A nanobody against Csm2, substitution by substitution

Let us begin with a glutamate, a negative charge set among largely nonpolar neighbors on a helical face of our target, the CRISPR system protein Csm2 from Peptoniphilus indolicus. Every structure and binding effect you will meet here was computed from modelled interfaces, and none was measured.

Here is the target: MISKLGYVDEAEKIIKNLSERKLLNTNQIRKILSKVSVIYEKAKRKTGNLTEQEKMDLQVLRAHLIYDSGRDEGVRRFVSEAKLVENIKEIGDSREKLLIFCGYMEALVAYHKYYLANKSN

And here is the starting nanobody, our binder: QVQLQESGGGLVQAGGSLRLSCAASGTIDDLNAMGWYRQAPGKQREWVAGIGRFGLTLYADFVKGRFTISRDNAKNTVFLQMNSLKPEDTAVYYCNRFDLPSRKALGPWGKGTQVTVSS

Predicted structure:
Amino acid sequence: MISKLGYVDEAEKIIKNLSERKLLNTNQIRKILSKVSVIYEKAKRKTGNLTEQEKMDLQVLRAHLIYDSGRDEGVRRFVSEAKLVENIKEIGDSREKLLIFCGYMEALVAYHKYYLANKSN
Amino acid sequence: QVQLQESGGGLVQAGGSLRLSCAASGTIDDLNAMGWYRQAPGKQREWVAGIGRFGLTLYADFVKGRFTISRDNAKNTVFLQMNSLKPEDTAVYYCNRFDLPSRKALGPWGKGTQVTVSS
């Protein structure tokens, strides 16, 4: 479960560990953020439980993450260490958990970009 | 090029509230965090709060619990709701784009908006 108050620190810890293990080497993570952006913009305009379409959009994202994990070790490590598949399952129909997940993804990508830029090569 | 304009400052008694606005003109083509900074007379500018495009929020320890940052991406506007104001909150408040990991401001500073809290 993603902590509402600690998820930014958790995201940095995960990305720093991957950087230290030289596993930060993929541009595919940025494409994931664009998909999250569409989900977030729809979700923040509504209240109550997630609609069936919003839940379907999350399952499409989950499938995309699993597919890319099979093709790229860097993506696999990122998805596994950040527990993205597990976190998506835990959203259920909760709009609050979905919005927290979006912020968690934002933190992960921000730190990924930061540590990638500081990497030699 | 993004231009930022702060507004919403004013004079308020201790315990009162103000809501600051930061309107951005132009188009931001990256997902950037936006932040609020303040500078009191004779002091260095300090970071107050930040918000990411997807609702990620960060607060300096001294304002957590009293201030709430929010944003409206459709209007390219960031807000700072300031409650339970104290005289030590008196400062010129600035908004800027900022780098989330380093919290450094990324763009030029605007004129800011004055917040004055009387005792």
């Amino acid at each position: 479960m993603i902590s509402k108050l600690g998820y930014v620190d958790e995201a940095e810890k995960i990305i720093k560990n991957l950087s230290e293990r030289k596993l930060l080497n993929t541009n595919q993570i940025r494409k994931i953020l664009s998909k999250v952006s569409v989900i977030y913009e729809k979700a923040k305009r509504k209240t109550g439980n997630l609609t069936e379409q919003e839940k379907m959009d999350l399952q499409v994202l989950r499938a995309h993450l699993i597919y890319d994990s099979g093709r790229d070790e860097g993506v696999r490590r990122f998805v596994s260490e950040a527990k993205l598949v597990e976190n998506i399952k835990e959203i259920g129909d909760s709009r609050e958990k979905l919005l927290i997940f979006c912020g968690y993804m934002e933190a992960l990508v921000a730190y990924h970009k930061y540590y990638l830029a500081n990497k030699s090569n | 090029q993004v231009q930022l304009q702060e507004s919403g400052g004013g004079l308020v008694q201790a315990g009162g509230s103000l809501r600051l606005s930061c309107a951005a003109s132009g188009t931001i083509d990256d997902l950037n965090a936006m932040g609020w900074y303040r500078q009191a007379p004779g002091k260095q500018r300090e970071w107050v709060a930040g918000i990411g495009r997807f609702g990620l929020t960060l607060y300096a320890d001294f304002v957590k619990g009293r201030f709430t940052i929010s944003r409206d991406n459709a209007k390219n506007t960031v807000f700072l709701q300031m409650n339970s104001l104290k005289p030590e909150d008196t400062a010129v408040y600035y908004c800027n784009r900022f780098d989330l990991p380093s919290r450094k401001a990324l763009g030029p500073w605007g004129k800011g908006t004055q917040v004055t809290v009387s005792s």

We number each chain sequentially, without an antibody numbering scheme. Our glutamate was target E106, and at the start it made hydrogen bonds with the backbone of binder R53 and F54 in CDR2. From that same loop, F54 lay against target L33, S37, Y40 and C102, while L56 and L58 reached target V8. In CDR1, L31 touched target L33, and in CDR3, L100 and P101 covered target A110, Y111 and Y114. Each candidate was built on the running best and compared with it. Substitutions always refer to the binder.

The first candidate, G52->L, was probably a weaker binder than the running best. This CDR2 glycine had just grazed target E106, and with leucine the model found no convincing placement for the nanobody. There may have been little room for a side chain beside the glutamate.

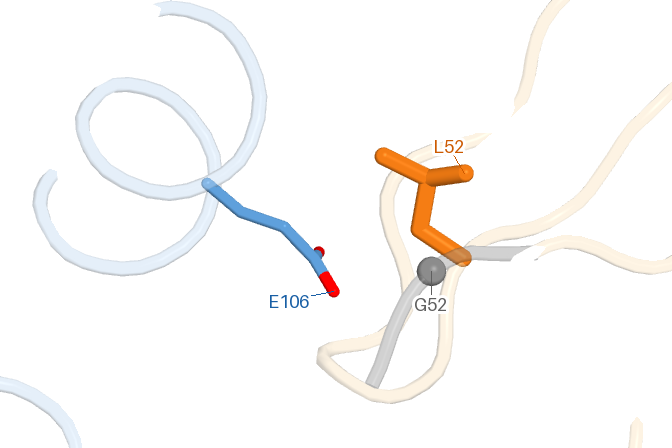
G52->L beside target E106, with the old side chain in gray, the new one in orange and target residues in blue. In every panel, a dashed line is a polar contact in that particular model; a bond that most other predictions lack is treated as absent in the text.

D30->N + L100->Y was predicted to be detrimental to binding. Binder D30 in CDR1 had no regular partner, while L100 rested on target A110. The pair left no reliable pose. An aromatic ring may have been too bulky over that alanine, though we cannot separate its effect from the lost charge.

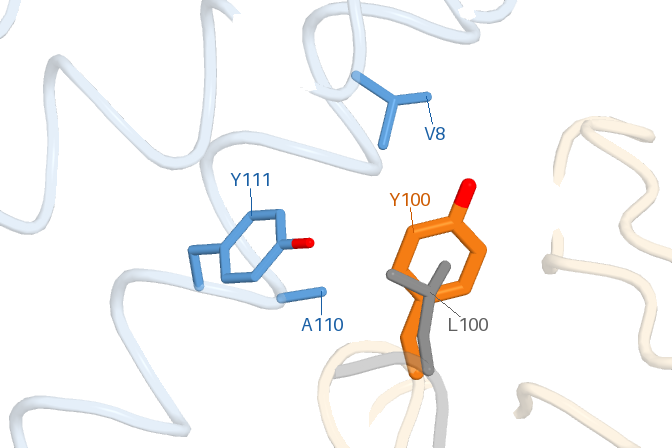
L100->Y with target V8, A110 and Y111.

With L56->I + P101->M, modelled engagement of the target was reduced. Binder L56 had lain against target Y7, V8, E106 and A107, and P101 against target Y111 and Y114. Both replacements were hydrophobic, yet the pose became uncertain, which suggested that shape mattered at one or both positions.

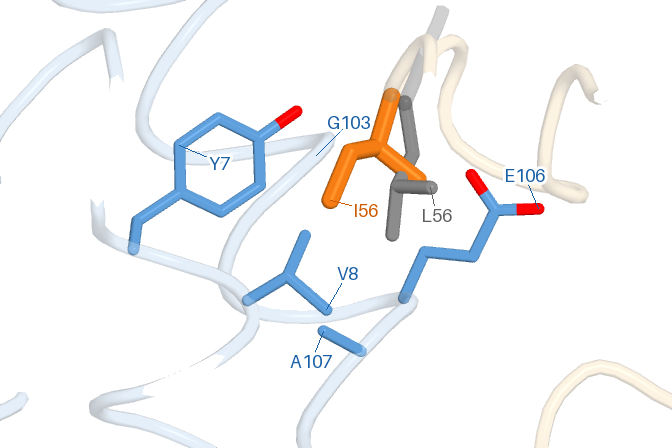
L56->I, laid onto the earlier design's pose, with target Y7, V8, E106 and A107.

For F54->V + P101->A, the model expected binding to rise. Valine kept the phenylalanine's contacts, including the backbone hydrogen bond to target E106, and also reached target V36. Alanine still met target Y111 and Y114. Meanwhile, the backbone of binder G55 gained a hydrogen bond to E106. Perhaps smaller side chains let the loops settle closer, but the credit belonged to the pair, which became the running best.

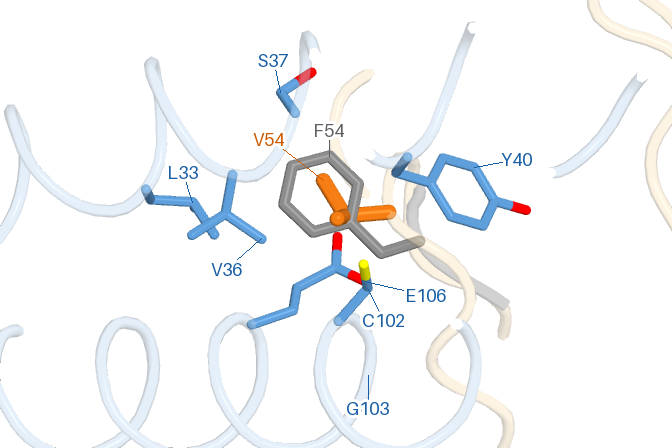
F54->V among target L33, V36, S37, Y40, C102 and E106.

With N32->D engineered in, the target was predicted to find an essentially unchanged partner. Neither residue at this CDR1 position made a lasting contact. Binder L100 picked up target E106 while binder L56 let go of target V8, possibly an even trade. The substitution was not kept.

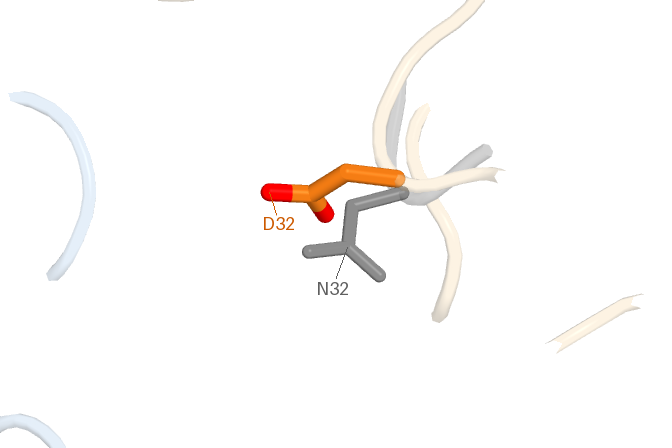
N32->D, with no target residue close enough to be drawn.

G52->H + S102->D rendered the modelled binder far less sticky toward the target. Binder G52 had only brushed target E106, as S102 in CDR3 had brushed target Y114, and now no dependable pose emerged. Crowding at position 52 would fit the leucine result, although the new charge could also have hurt.

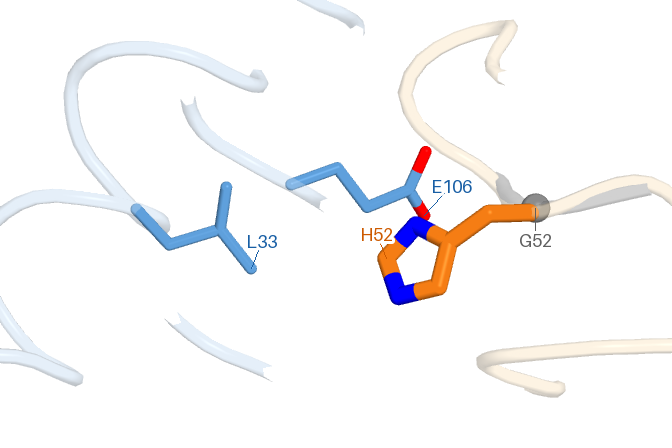
G52->H, laid onto the earlier design's pose, with target L33 and E106.

Versus the running best, R103->K was probably an equally good binder. This CDR3 position kept its positive charge and had no steady hold on the target before or after, so arginine stayed.

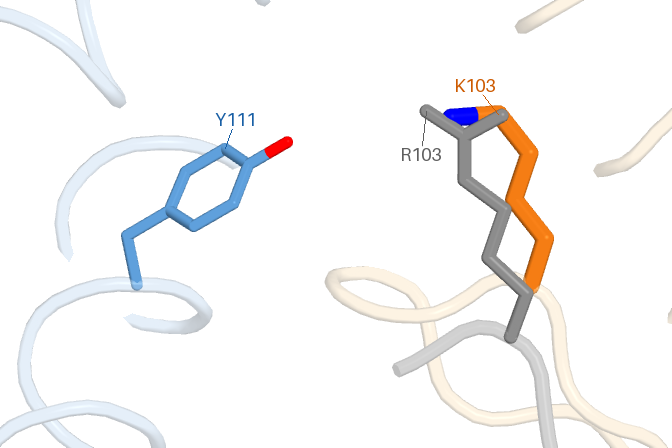
R103->K near target Y111.

G55->S was predicted to be severely detrimental. The glycine's backbone had been hydrogen bonded to target E106, and even a small serine left the model unable to place the binder with confidence. Glycine can adopt backbone angles that strain other residues, so this CDR2 turn likely needed either that freedom or the absence of a side chain.

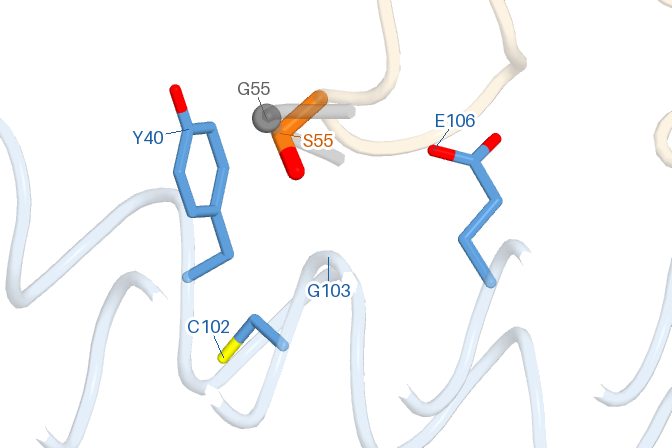
G55->S with target Y40, C102, G103 and E106.

Under G55->I + L56->M, computed engagement dropped sharply. Both original residues had offered backbone hydrogen bonds to target E106, and L56 had also leaned on target V8 and A107. No credible pose remained. Given the serine result, losing the glycine could have been enough, so we learned little about methionine.

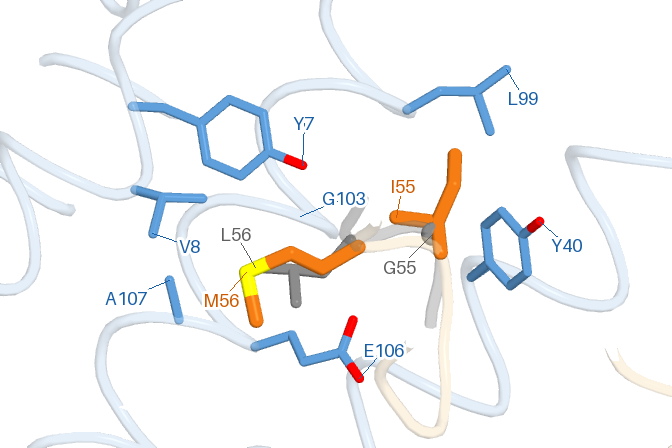
G55->I + L56->M with target Y7, V8, Y40, E106 and A107.

For G52->N + R53->N, the model expected binding to fall steeply. Binder G52 had sat at the edge of target E106, and R53 had bonded to it through the backbone. The variant had no trustworthy pose. Asparagine could in principle make that backbone bond too, so suspicion fell on filling position 52 or removing a positive charge near the glutamate.

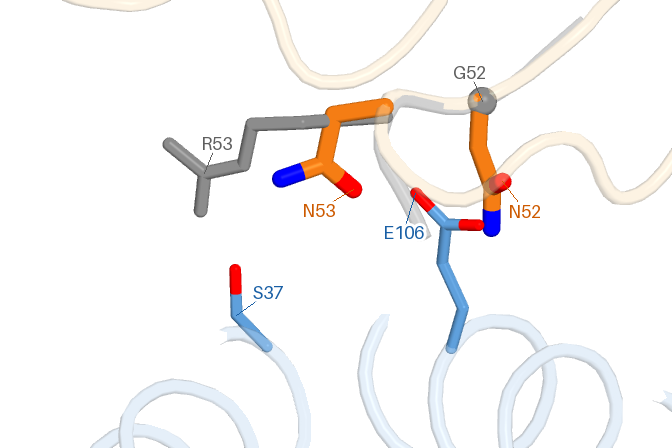
G52->N + R53->N, laid onto the earlier design's pose, with target S37 and E106.

Given V54->F + F98->V, the target was predicted to find a much looser partner. Binder V54 had nestled among target L33, V36, Y40 and C102, whereas F98 in CDR3 had no persistent target contact. The pose was now unresolved. Since phenylalanine at 54 had docked in the starting design, it could hardly take all the blame, and F98 may have supported the nanobody's own loops.

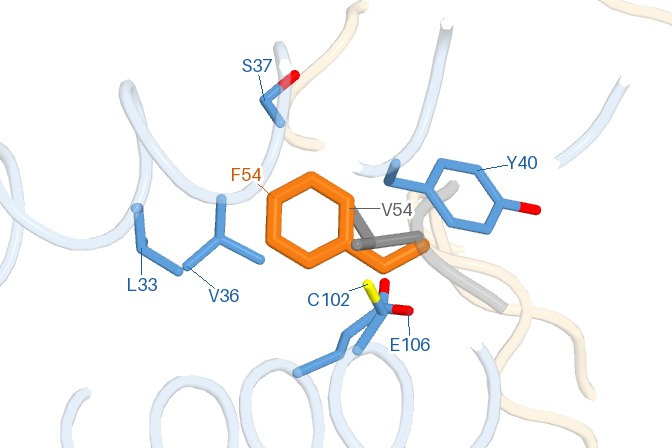
V54->F among target L33, V36, S37, Y40, C102 and E106.

L58->I left the binder about as sticky as before in the model. Both isomers rested on target V8, suggesting that this edge of CDR2 accepted either hydrophobic shape. Leucine was retained.

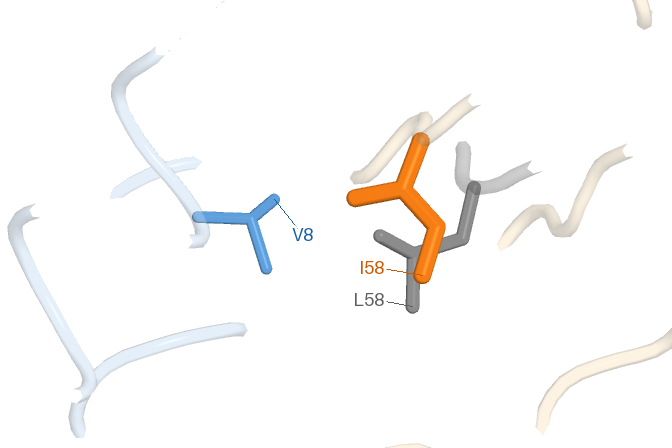
L58->I against target V8.

Versus the running best, N32->D + R53->K was probably the stronger binder. Previously unpartnered, position 32 now formed a salt bridge with target K113, and the backbone of binder L31 bonded to that lysine too. Binder K53 preserved the backbone bond to target E106, though L56 lost target V8. Remember that N32->D alone had been neutral and made no bridge, so lysine at 53 may have helped bring the charges together. This pair became the running best.

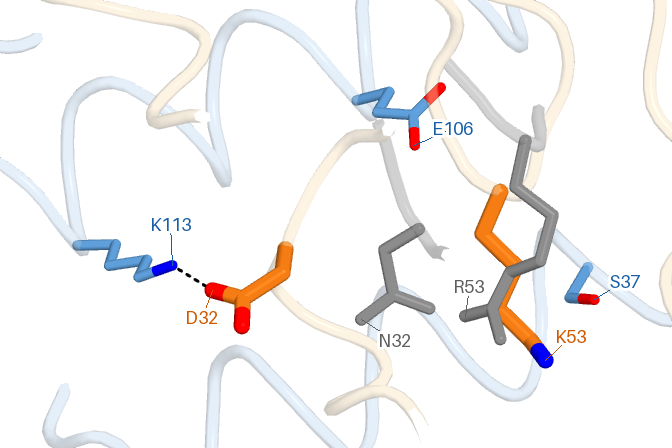
N32->D + R53->K with target S37, E106 and K113.

D32->Q + G52->R was predicted to be highly detrimental. It removed the charge that had paired with target K113 and put a long side chain where glycine had skimmed target E106. No reliable pose was found. Arginine might look like a natural partner for glutamate, but like every replacement at 52, it may simply have lacked room.

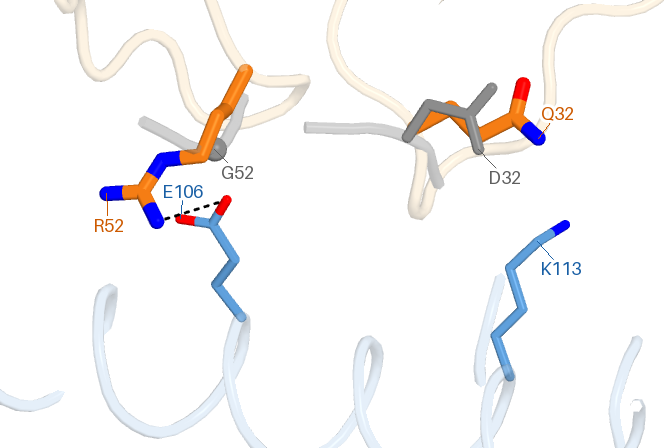
D32->Q + G52->R with target E106 and K113.

With A33->G, modelled engagement improved greatly. Neither residue at this CDR1 position had a steady target contact. Elsewhere, binder D99 in CDR3 gained a salt bridge to target K113, while binder L31 lost its backbone bond to it. Removing a methyl group may have let the loops rearrange, although the contacts alone did not explain so large a gain. This became the running best.

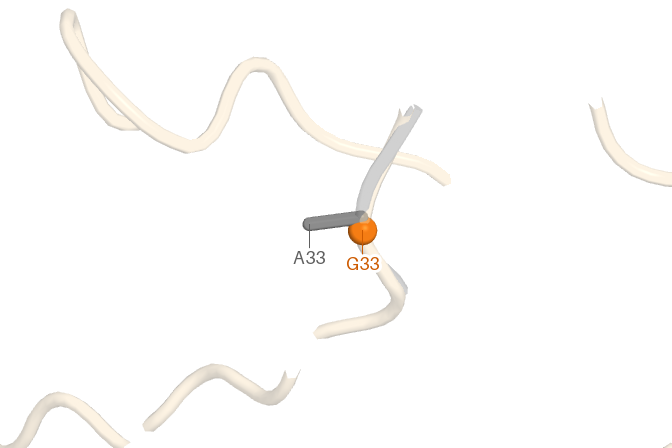
A33->G, with no target residue close enough to be drawn.

For K53->R + R103->K, the model expected binding to fall. Position 53 kept its backbone bond to target E106, but position 103 lost a faint touch on target V8, and the bridge from binder D99 to target K113 disappeared. R103->K had been neutral earlier, which pointed toward position 53, though that test was on a different background.

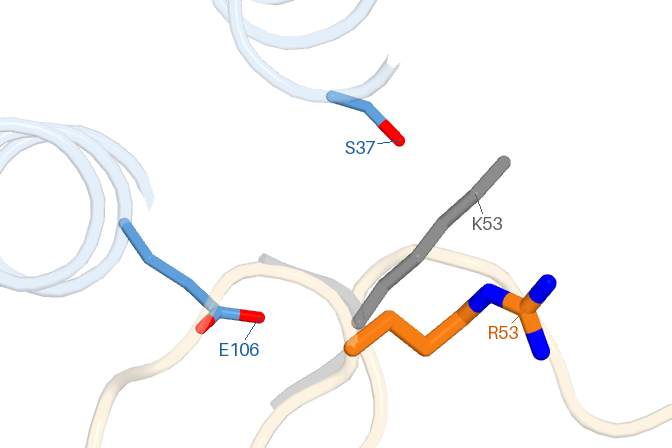
K53->R with target S37 and E106.

With L56->N + T57->Q, the target was predicted to find a far looser partner. Leucine had packed against target E106 and A107. Asparagine instead lay by target Y7 and G103, hydrogen bonding to Y7, E106 and the G103 backbone, while binder position 57 stayed out of contact. But binder V54 lost target L33, V36 and C102. The new polar bonds apparently could not repay that lost hydrophobic packing, and the pair was discarded.

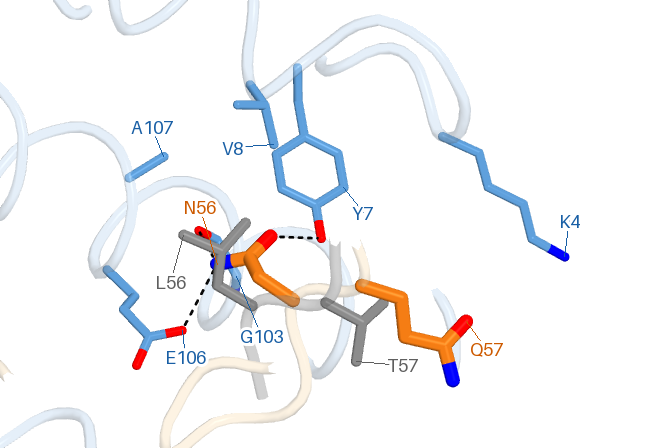
L56->N + T57->Q with target Y7, V8, G103, E106 and A107.

So the best design overall carried N32->D + A33->G + R53->K + F54->V + P101->A. It had a confidently modelled interface and was predicted to bind far better than the starting nanobody.

Here is its sequence: QVQLQESGGGLVQAGGSLRLSCAASGTIDDLDGMGWYRQAPGKQREWVAGIGKVGLTLYADFVKGRFTISRDNAKNTVFLQMNSLKPEDTAVYYCNRFDLASRKALGPWGKGTQVTVSS

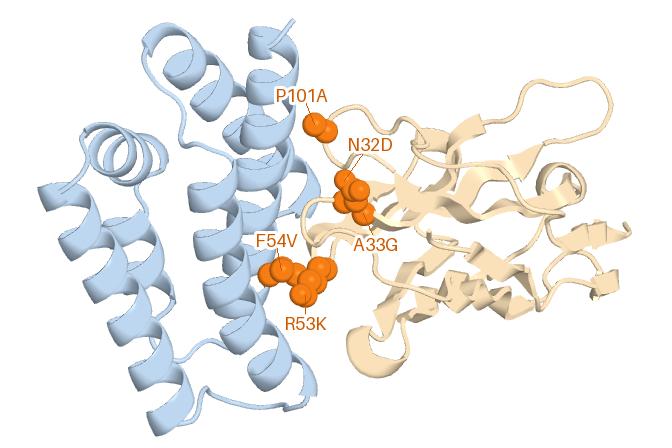
The whole final complex, with the target in pale blue, the binder in pale orange and side chains that differ from the start as orange spheres.

What, then, did this target want? The predictions favored a CDR2 whose backbone, from binder positions 53 to 56, hydrogen bonded to target E106, with glycines at 52 and 55 and probably lysine at 53. They favored a compact hydrophobic residue at binder 54 against target L33, V36, Y40 and C102, leucine at 56 over target A107, and leucine or isoleucine at 58 on target V8. In CDR3, the preferred design set L100 on target A110 and a small A101 against target Y111 and Y114.

Around that core, the predictions favored acidic residues at binder 32 and 99 to meet target K113, helped indirectly by glycine at 33. Binder D29 also paired with target R30, and framework R71 and N73 bonded to target K44 and E41, though none of these was varied. The changes to avoid, by these predictions, were adding a side chain at binder 52 or 55 and trading hydrophobic packing around 54 and 56 for polar contacts, with more tentative warnings against a ring at 100 or the loss of F98.